A binder must offset the cost of stripping water from a surface where greasy and charged side chains lie side by side. Here that surface is a largely helical site on the anti-sigma F factor of Bacillota. All structures and binding effects below are predicted by computation, and none is measured.

Target: MDYTYQGSICSDLGLVKNFVENILERLDKVIDDKDAIFEIKLIINELIINSIFHGNKYIESKKVQLGIELKNNKLVIYVKDEGTGIHYDFESYNPMELKCRGRGLVLVEGLSDELILDRNTVTAVKYLS

Starting minibinder: DPEEEIAEVLERFKKGDFSPSFEKLFARLAIKIKDEELREQLADAYLEAYQKYAKKKIKEEEQ

Predicted starting complex, target first:
């Protein structure tokens, strides 16, 4: 089953629940596994909030872009924020410290098969059965 | 009993308790829950707790 979604949300925590629910309604039409849908909900919630908190520093005018790609039972979910070149010096930047500071990626790491951090983009890969 | 453990986790989230070990416990418990209503409650509570925690941490770092 193939599926592609791209959307964005302002960095307003009050908008996250409805934004994610709308996305899940679309995914539920192409993914019949209710366990997977629940896990995907938790992943998307955490990815978006992590981007609002860490990347956009809770600045409401900054947006989080969300992309979802499903092909051959490989689900790729990525979020991209408007985090500046404030990659606190590339050589001193510690992706593990970034993951641990907000505690925001522990759930994603536990529920996904791959987690990739690249500057202002976080990508979770989940293989569906 | 997963439902009792989840209730305790939800109460700790309301108090703002976020630690790596606590979040790992939550992740392990979440995959065991099959009841749709409890899943919805869990997702809502976690989201609200995370939002409260994130707002507090941002405020502390800016001061």
């Amino acid at each position: 089953m193939d599926y592609t979604y791209q959307g964005s949300i302002c960095s307003d925590l009050g908008l996250v629940k409805n934004f994610v629910e709308n996305i899940l309604e679309r995914l539920d039409k192409v993914i019949d596994d209710k366990d997977a849908i629940f896990e995907i909900k938790l992943i998307i919630n955490e990815l978006i909030i992590n981007s609002i908190f860490h990347g956009n520093k809770y600045i409401e005018s900054k947006k989080v872009q969300l992309g979802i790609e499903l092909k051959n039972n490989k689900l790729v979910i990525y979020v991209k924020d408007e985090g500046t070149g404030i990659h606190y010096d590339f050589e001193s930047y510690n992706p593990m410290e970034l993951k641990c500071r907000g505690r925001g990626l522990v759930l994603v790491e536990g529920l996904s098969d791959e987690l990739i951090l690249d500057r202002n983009t976080v990508t979770a890969v989940k293989y569906l059965s | 009993d997963p439902e009792e453990e989840i209730a305790e986790v939800l109460e700790r989230f309301k108090k703002g308790d976020f630690s790596p070990s606590f979040e790992k416990l939550f992740a392990r418990l979440a995959i065991k829950i099959k009841d749709e209503e409890l899943r919805e409650q869990l997702a809502d509570a976690y989201l609200e707790a995370y939002q409260k925690y994130a707002k507090k941490k941002i405020k502390e770092e800016e001061q």

Every edit is made in the binder. Each mutant is built on, and compared with, the best design so far, called the template.

## Mutant 1

Problem: In helix 3, binder E36 grazes target K34, while R39 forms a salt bridge with target D35 and packs against F38. What do E36V and R39V do?

Solution: Predicted affinity decreases sharply, and no reliable pose emerges. Valine cannot pair with D35 and favors helices poorly, so either edit could contribute.

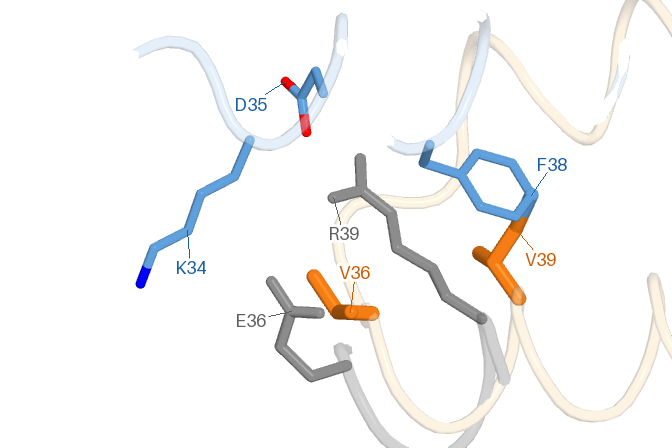
R39V and E36V near target K34, D35 and F38, with old side chains gray, new ones orange and target residues blue. Here and below, any dashes link polar atoms that lie close in one sampled model; the text follows the consensus of the predictions, so the two can differ.

## Mutant 2

Problem: Binder D44 pairs with target K17, and L47 rests against target K17, N45 and I49. How do D44A and L47Y fare?

Solution: The mutant ranks worse. Y47 reaches target L42, N45 and I49, but A44 makes no lasting contact. Losing the salt bridge may outweigh any benefit from the ring.

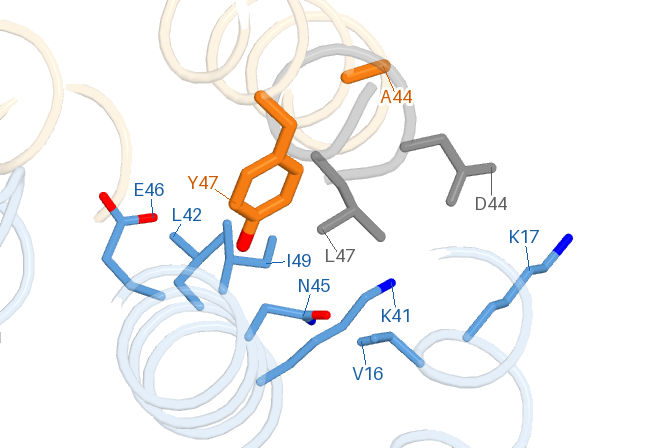
L47Y and D44A near target K17, L42, N45 and I49.

## Mutant 3

Problem: Binder F26, in helix 2, touches target L107, and I58, in helix 3, touches target F53 and Y58. What follows from F26L and I58F?

Solution: Predicted affinity is essentially unchanged, so the template stays. L26 still meets L107, and F58 adds target K57 to its neighbors. Both positions remain hydrophobic, which may explain the tolerance.

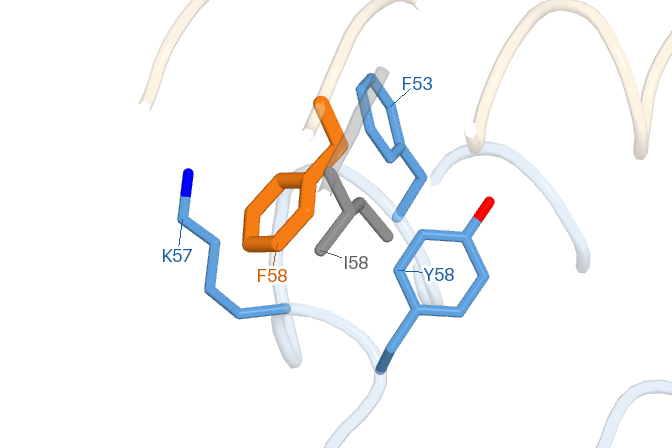
I58F beside target F53, K57 and Y58.

## Mutant 4

Problem: Among the binder's loop residues, S19 has no stable target contact, while K34 forms a salt bridge with target D35. How do S19Q and K34Y rank?

Solution: They rank worse, and the pose is uncertain. Removing the positive charge beside D35 is the likelier cause.

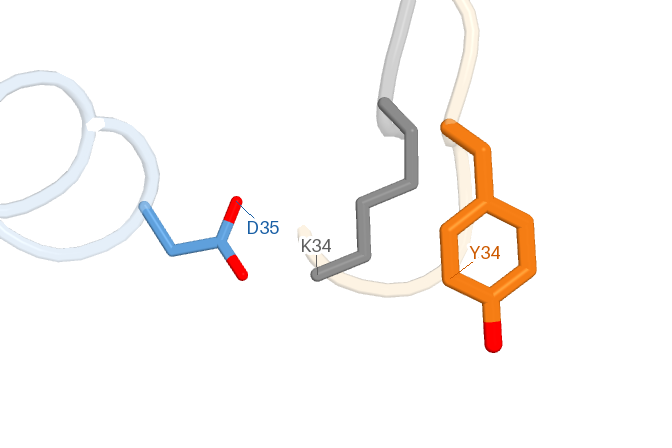
K34Y near target D35.

## Mutant 5

Problem: Binder F26 lies against target L107, and K34 pairs with target D35. What happens with F26Y and K34Y?

Solution: The mutant ranks far worse and cannot be placed reliably. Beyond the missing charge, a hydroxyl may suit the greasy surface around L107 poorly.

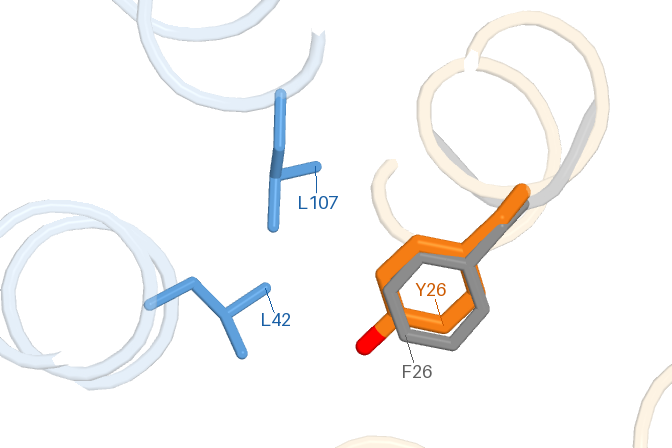
F26Y near target L42 and L107.

## Mutant 6

Problem: Binder A30, in helix 2, brushes target F38 and L42, while K55, in helix 3, lies along target L13 and Y58. What do A30K and K55V bring?

Solution: A large decrease in predicted affinity, with no dependable pose. Lysine may crowd a nonpolar spot, or valine may be too short to reach its partners.

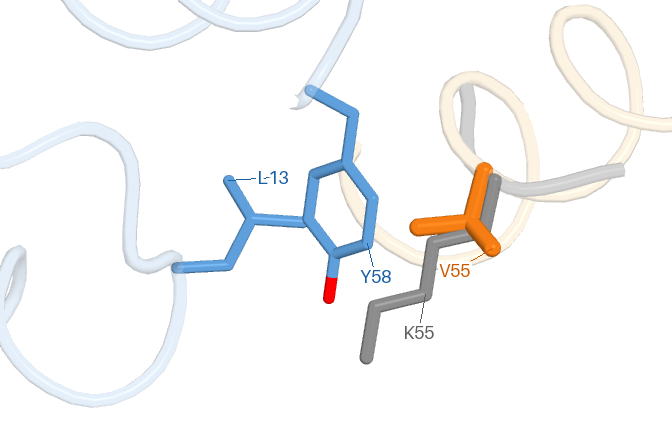
K55V near target L13 and Y58.

## Mutant 7

Problem: Binder Y46, in helix 3, hydrogen-bonds to target E46 and touches L107, while K55 meets target L13 and Y58. How do Y46W and K55L compare?

Solution: Predicted affinity increases, and this becomes the template. W46 spreads across target L42, N45, E46 and L107, while L55 adds target F53. Broader hydrophobic packing probably helps, though the credit cannot be divided.

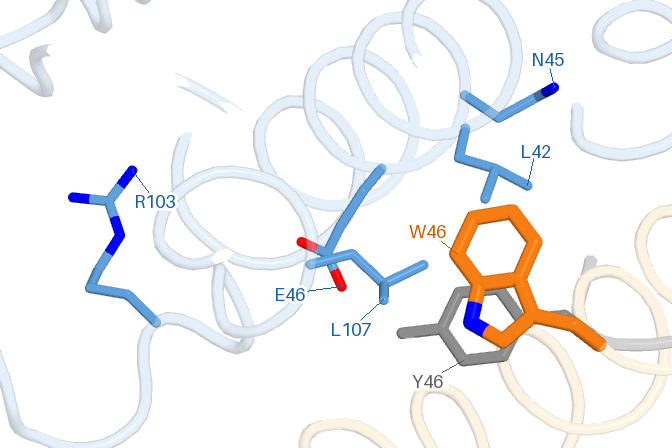
Y46W among target L42, N45, E46 and L107.

## Mutant 8

Problem: Binder E23, in helix 2, touches target V106 and L107 near the like-charged E46. Binder Y50 packs against target E46 and I49 and hydrogen-bonds to the G104 backbone. What do E23K and Y50K do?

Solution: The mutant ranks much worse. K23 bonds to the G104 backbone and K50 pairs with E46, but binder W46 loses target L42 and N45. The new polar contacts may not repay the cost of shedding water from the lysines.

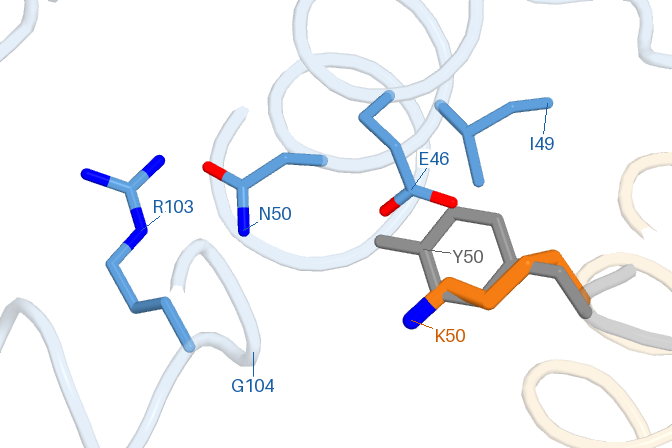
Y50K near target E46, I49 and G104.

## Mutant 9

Problem: Binder E36 skims target K34, and R39 engages target D35 and F38. What comes of E36Q and R39Y?

Solution: Predicted affinity decreases steeply, and the binding geometry is unresolved. A rigid ring may serve D35 less well than a flexible polar chain.

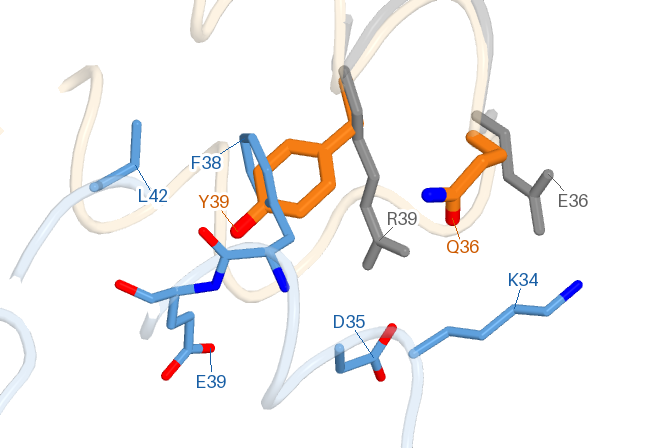
R39Y and E36Q, laid onto the earlier design's pose, near target K34, D35 and F38.

## Mutant 10

Problem: Binder Y50 contacts target E46, I49 and G104, and Q51 contacts target L13 and I49. How do Y50Q and Q51P fare?

Solution: They rank far worse. The pose shifts, Q50 only grazes E46, and binder D44 loses its bridge to target K17. Proline lacks a backbone NH and probably distorts helix 3.

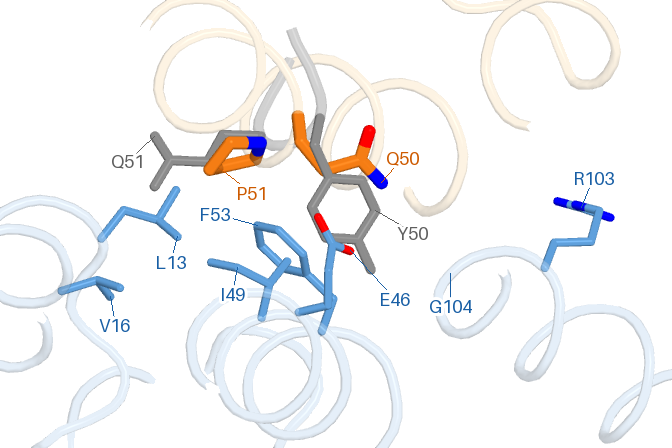
Y50Q and Q51P near target L13, E46, I49 and F53.

## Mutant 11

Problem: Binder A27, in helix 2, scarcely reaches target L107 and L111, while A54, in helix 3, touches target F53. What is the effect of A27L and A54E?

Solution: The mutant ranks better and replaces the template. L27 settles against target L107, G110 and L111, and E54 keeps F53 while hydrogen-bonding to target H54. Both longer side chains plausibly use space that alanine leaves empty.

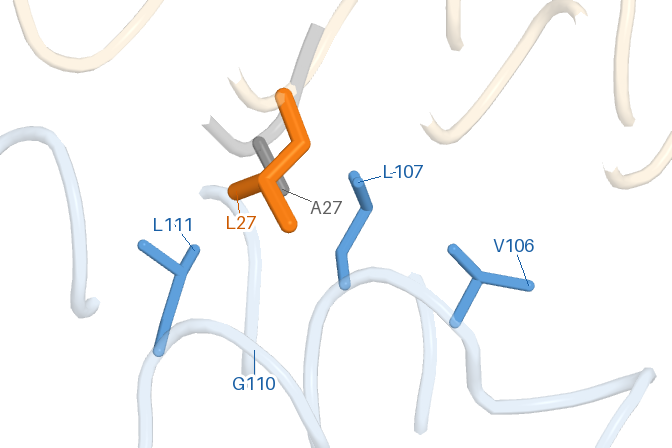
A27L near target L107, G110 and L111.

## Mutant 12

Problem: Binder D44 now bridges target K17 and K41, and W46 covers target L42, N45, E46 and L107. What follows from D44Q and W46F?

Solution: Predicted affinity decreases. Q44 has no persistent partner, and F46 retains only L107. Lost charge pairing, reduced packing or both could be responsible.

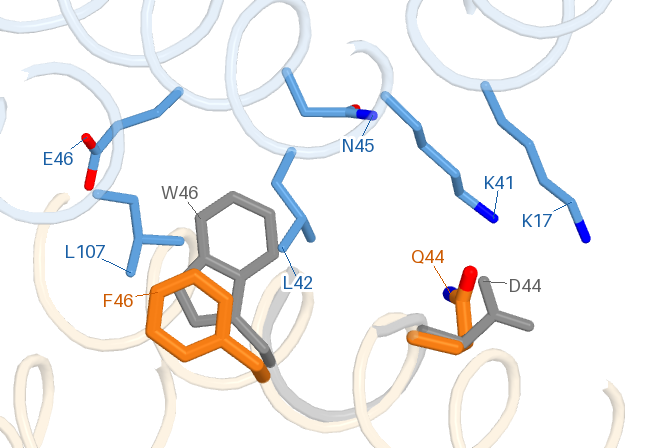
W46F and D44Q near target K17, K41, L42, N45, E46 and L107.

## Mutant 13

Problem: Binder E23 touches target V106 and L107 near E46. R39 engages target K34, D35 and F38, and Y50 rests on target E46 and I49. How do E23R, R39Q and Y50Q rank?

Solution: Together they rank better, giving a new template. R23 keeps V106, Q39 hydrogen-bonds to D35 and keeps F38, and Q50 retains the tyrosine's partners. Relieving repulsion with E46 may help, although E23K also removes it in mutant 8, so that alone is no guarantee. The presence of Q50 here points to proline as the trouble in mutant 10.

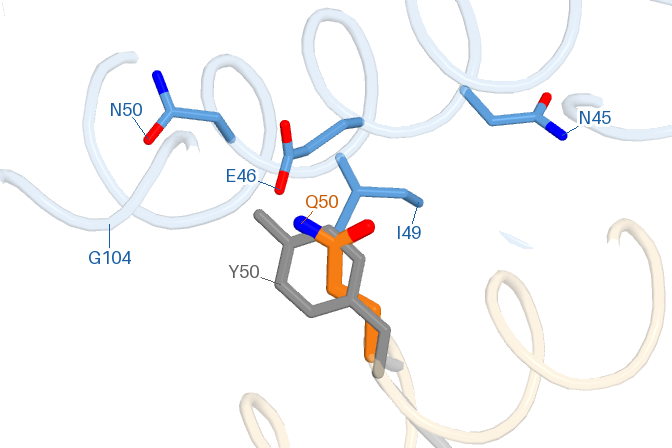
Y50Q beside target E46 and I49.

## Mutant 14

Problem: Binder K34 pairs with target D35 and makes a backbone hydrogen bond with target K34. Binder L55 nestles against target L13, F53 and Y58. What do K34D and L55N do?

Solution: Predicted affinity decreases greatly. D34 hardly meets D35, and N55 only brushes L13 and F53. Like charges and a polar group in a greasy patch are both plausible penalties.

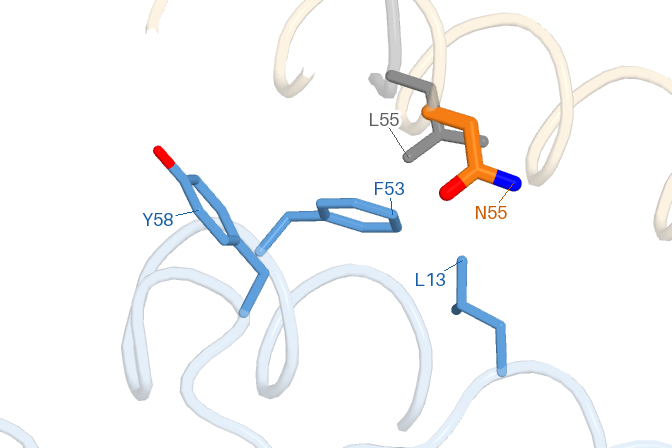
L55N near target L13, F53 and Y58.

## Mutant 15

Problem: Binder R23 touches target V106, and binder K34 bridges to target D35. What happens with R23F and K34Q?

Solution: This mutant ranks far worse. F23 still meets V106, but Q34 makes only glancing contact with D35, and binder I31 loses target L111. The broken salt bridge is again a suspect.

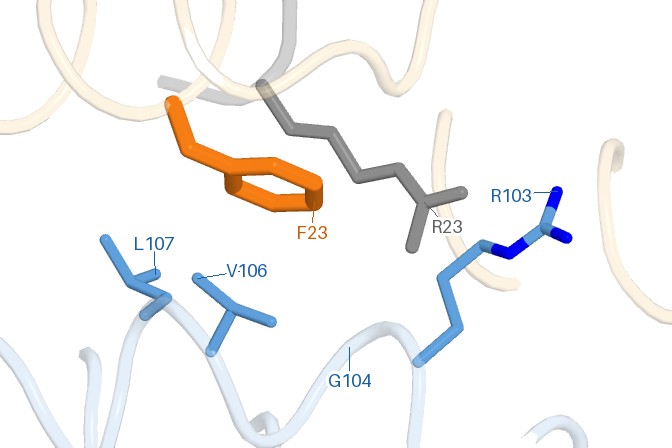
R23F near target V106 and L107.

## Mutant 16

Problem: Binder F26 now packs against target L42 and L107, and L55 against target L13, F53 and Y58. How do F26L and L55W fare?

Solution: A large decrease in predicted affinity results. L26 loses steady contact, while W55 keeps the same neighbors. Since mutant 3 tolerates F26L, either this template depends more on the ring or tryptophan fits poorly. The contacts do not settle which.

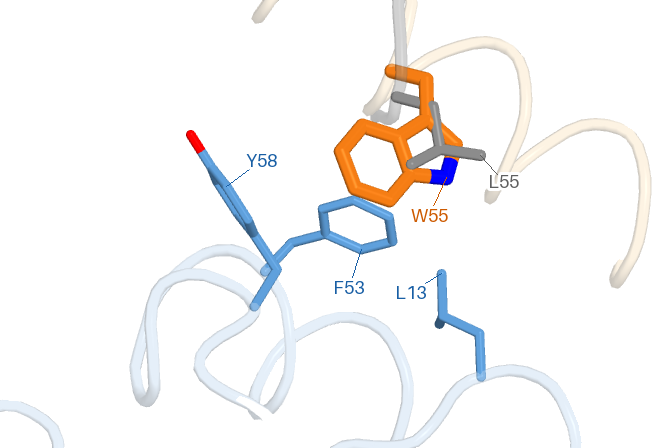
L55W beside target L13, F53 and Y58.

## What the target wants

The best design is mutant 13, carrying Y46W, K55L, A27L, A54E, E23R, R39Q and Y50Q. It ranks far better than the start and has a confidently predicted interface.

Final sequence: DPEEEIAEVLERFKKGDFSPSFRKLFLRLAIKIKDEELQEQLADAWLEAQQKYELKKIKEEEQ

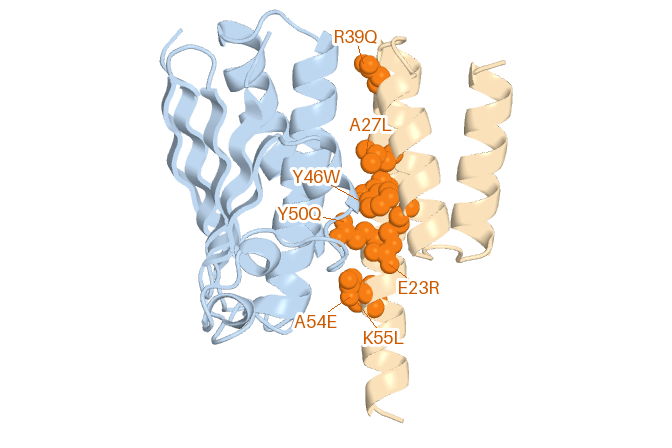
The final complex, with the target pale blue, the binder pale orange and side chains that differ from the start as orange spheres.

Because edits come in groups, preferences at single positions are inferences. The predictions favor hydrophobic binder residues in two areas: F26, L27 and W46 around target L107, and L55 and I58 against target F53 and Y58. Binder L47 covers target I49 between them.

They also favor matched polar partners: a positive residue at binder 34 and a flexible hydrogen-bond donor at 39 for target D35, an acid at 44 for target K17, and glutamate at 54 for target H54. Binder R23 and Q50 suit the neighborhood of target E46.

The predictions argue against removing the charge at binder 34 or 44, placing proline within helix 3, putting lysine at 30 or 50, and replacing L55 with a small polar or very bulky residue.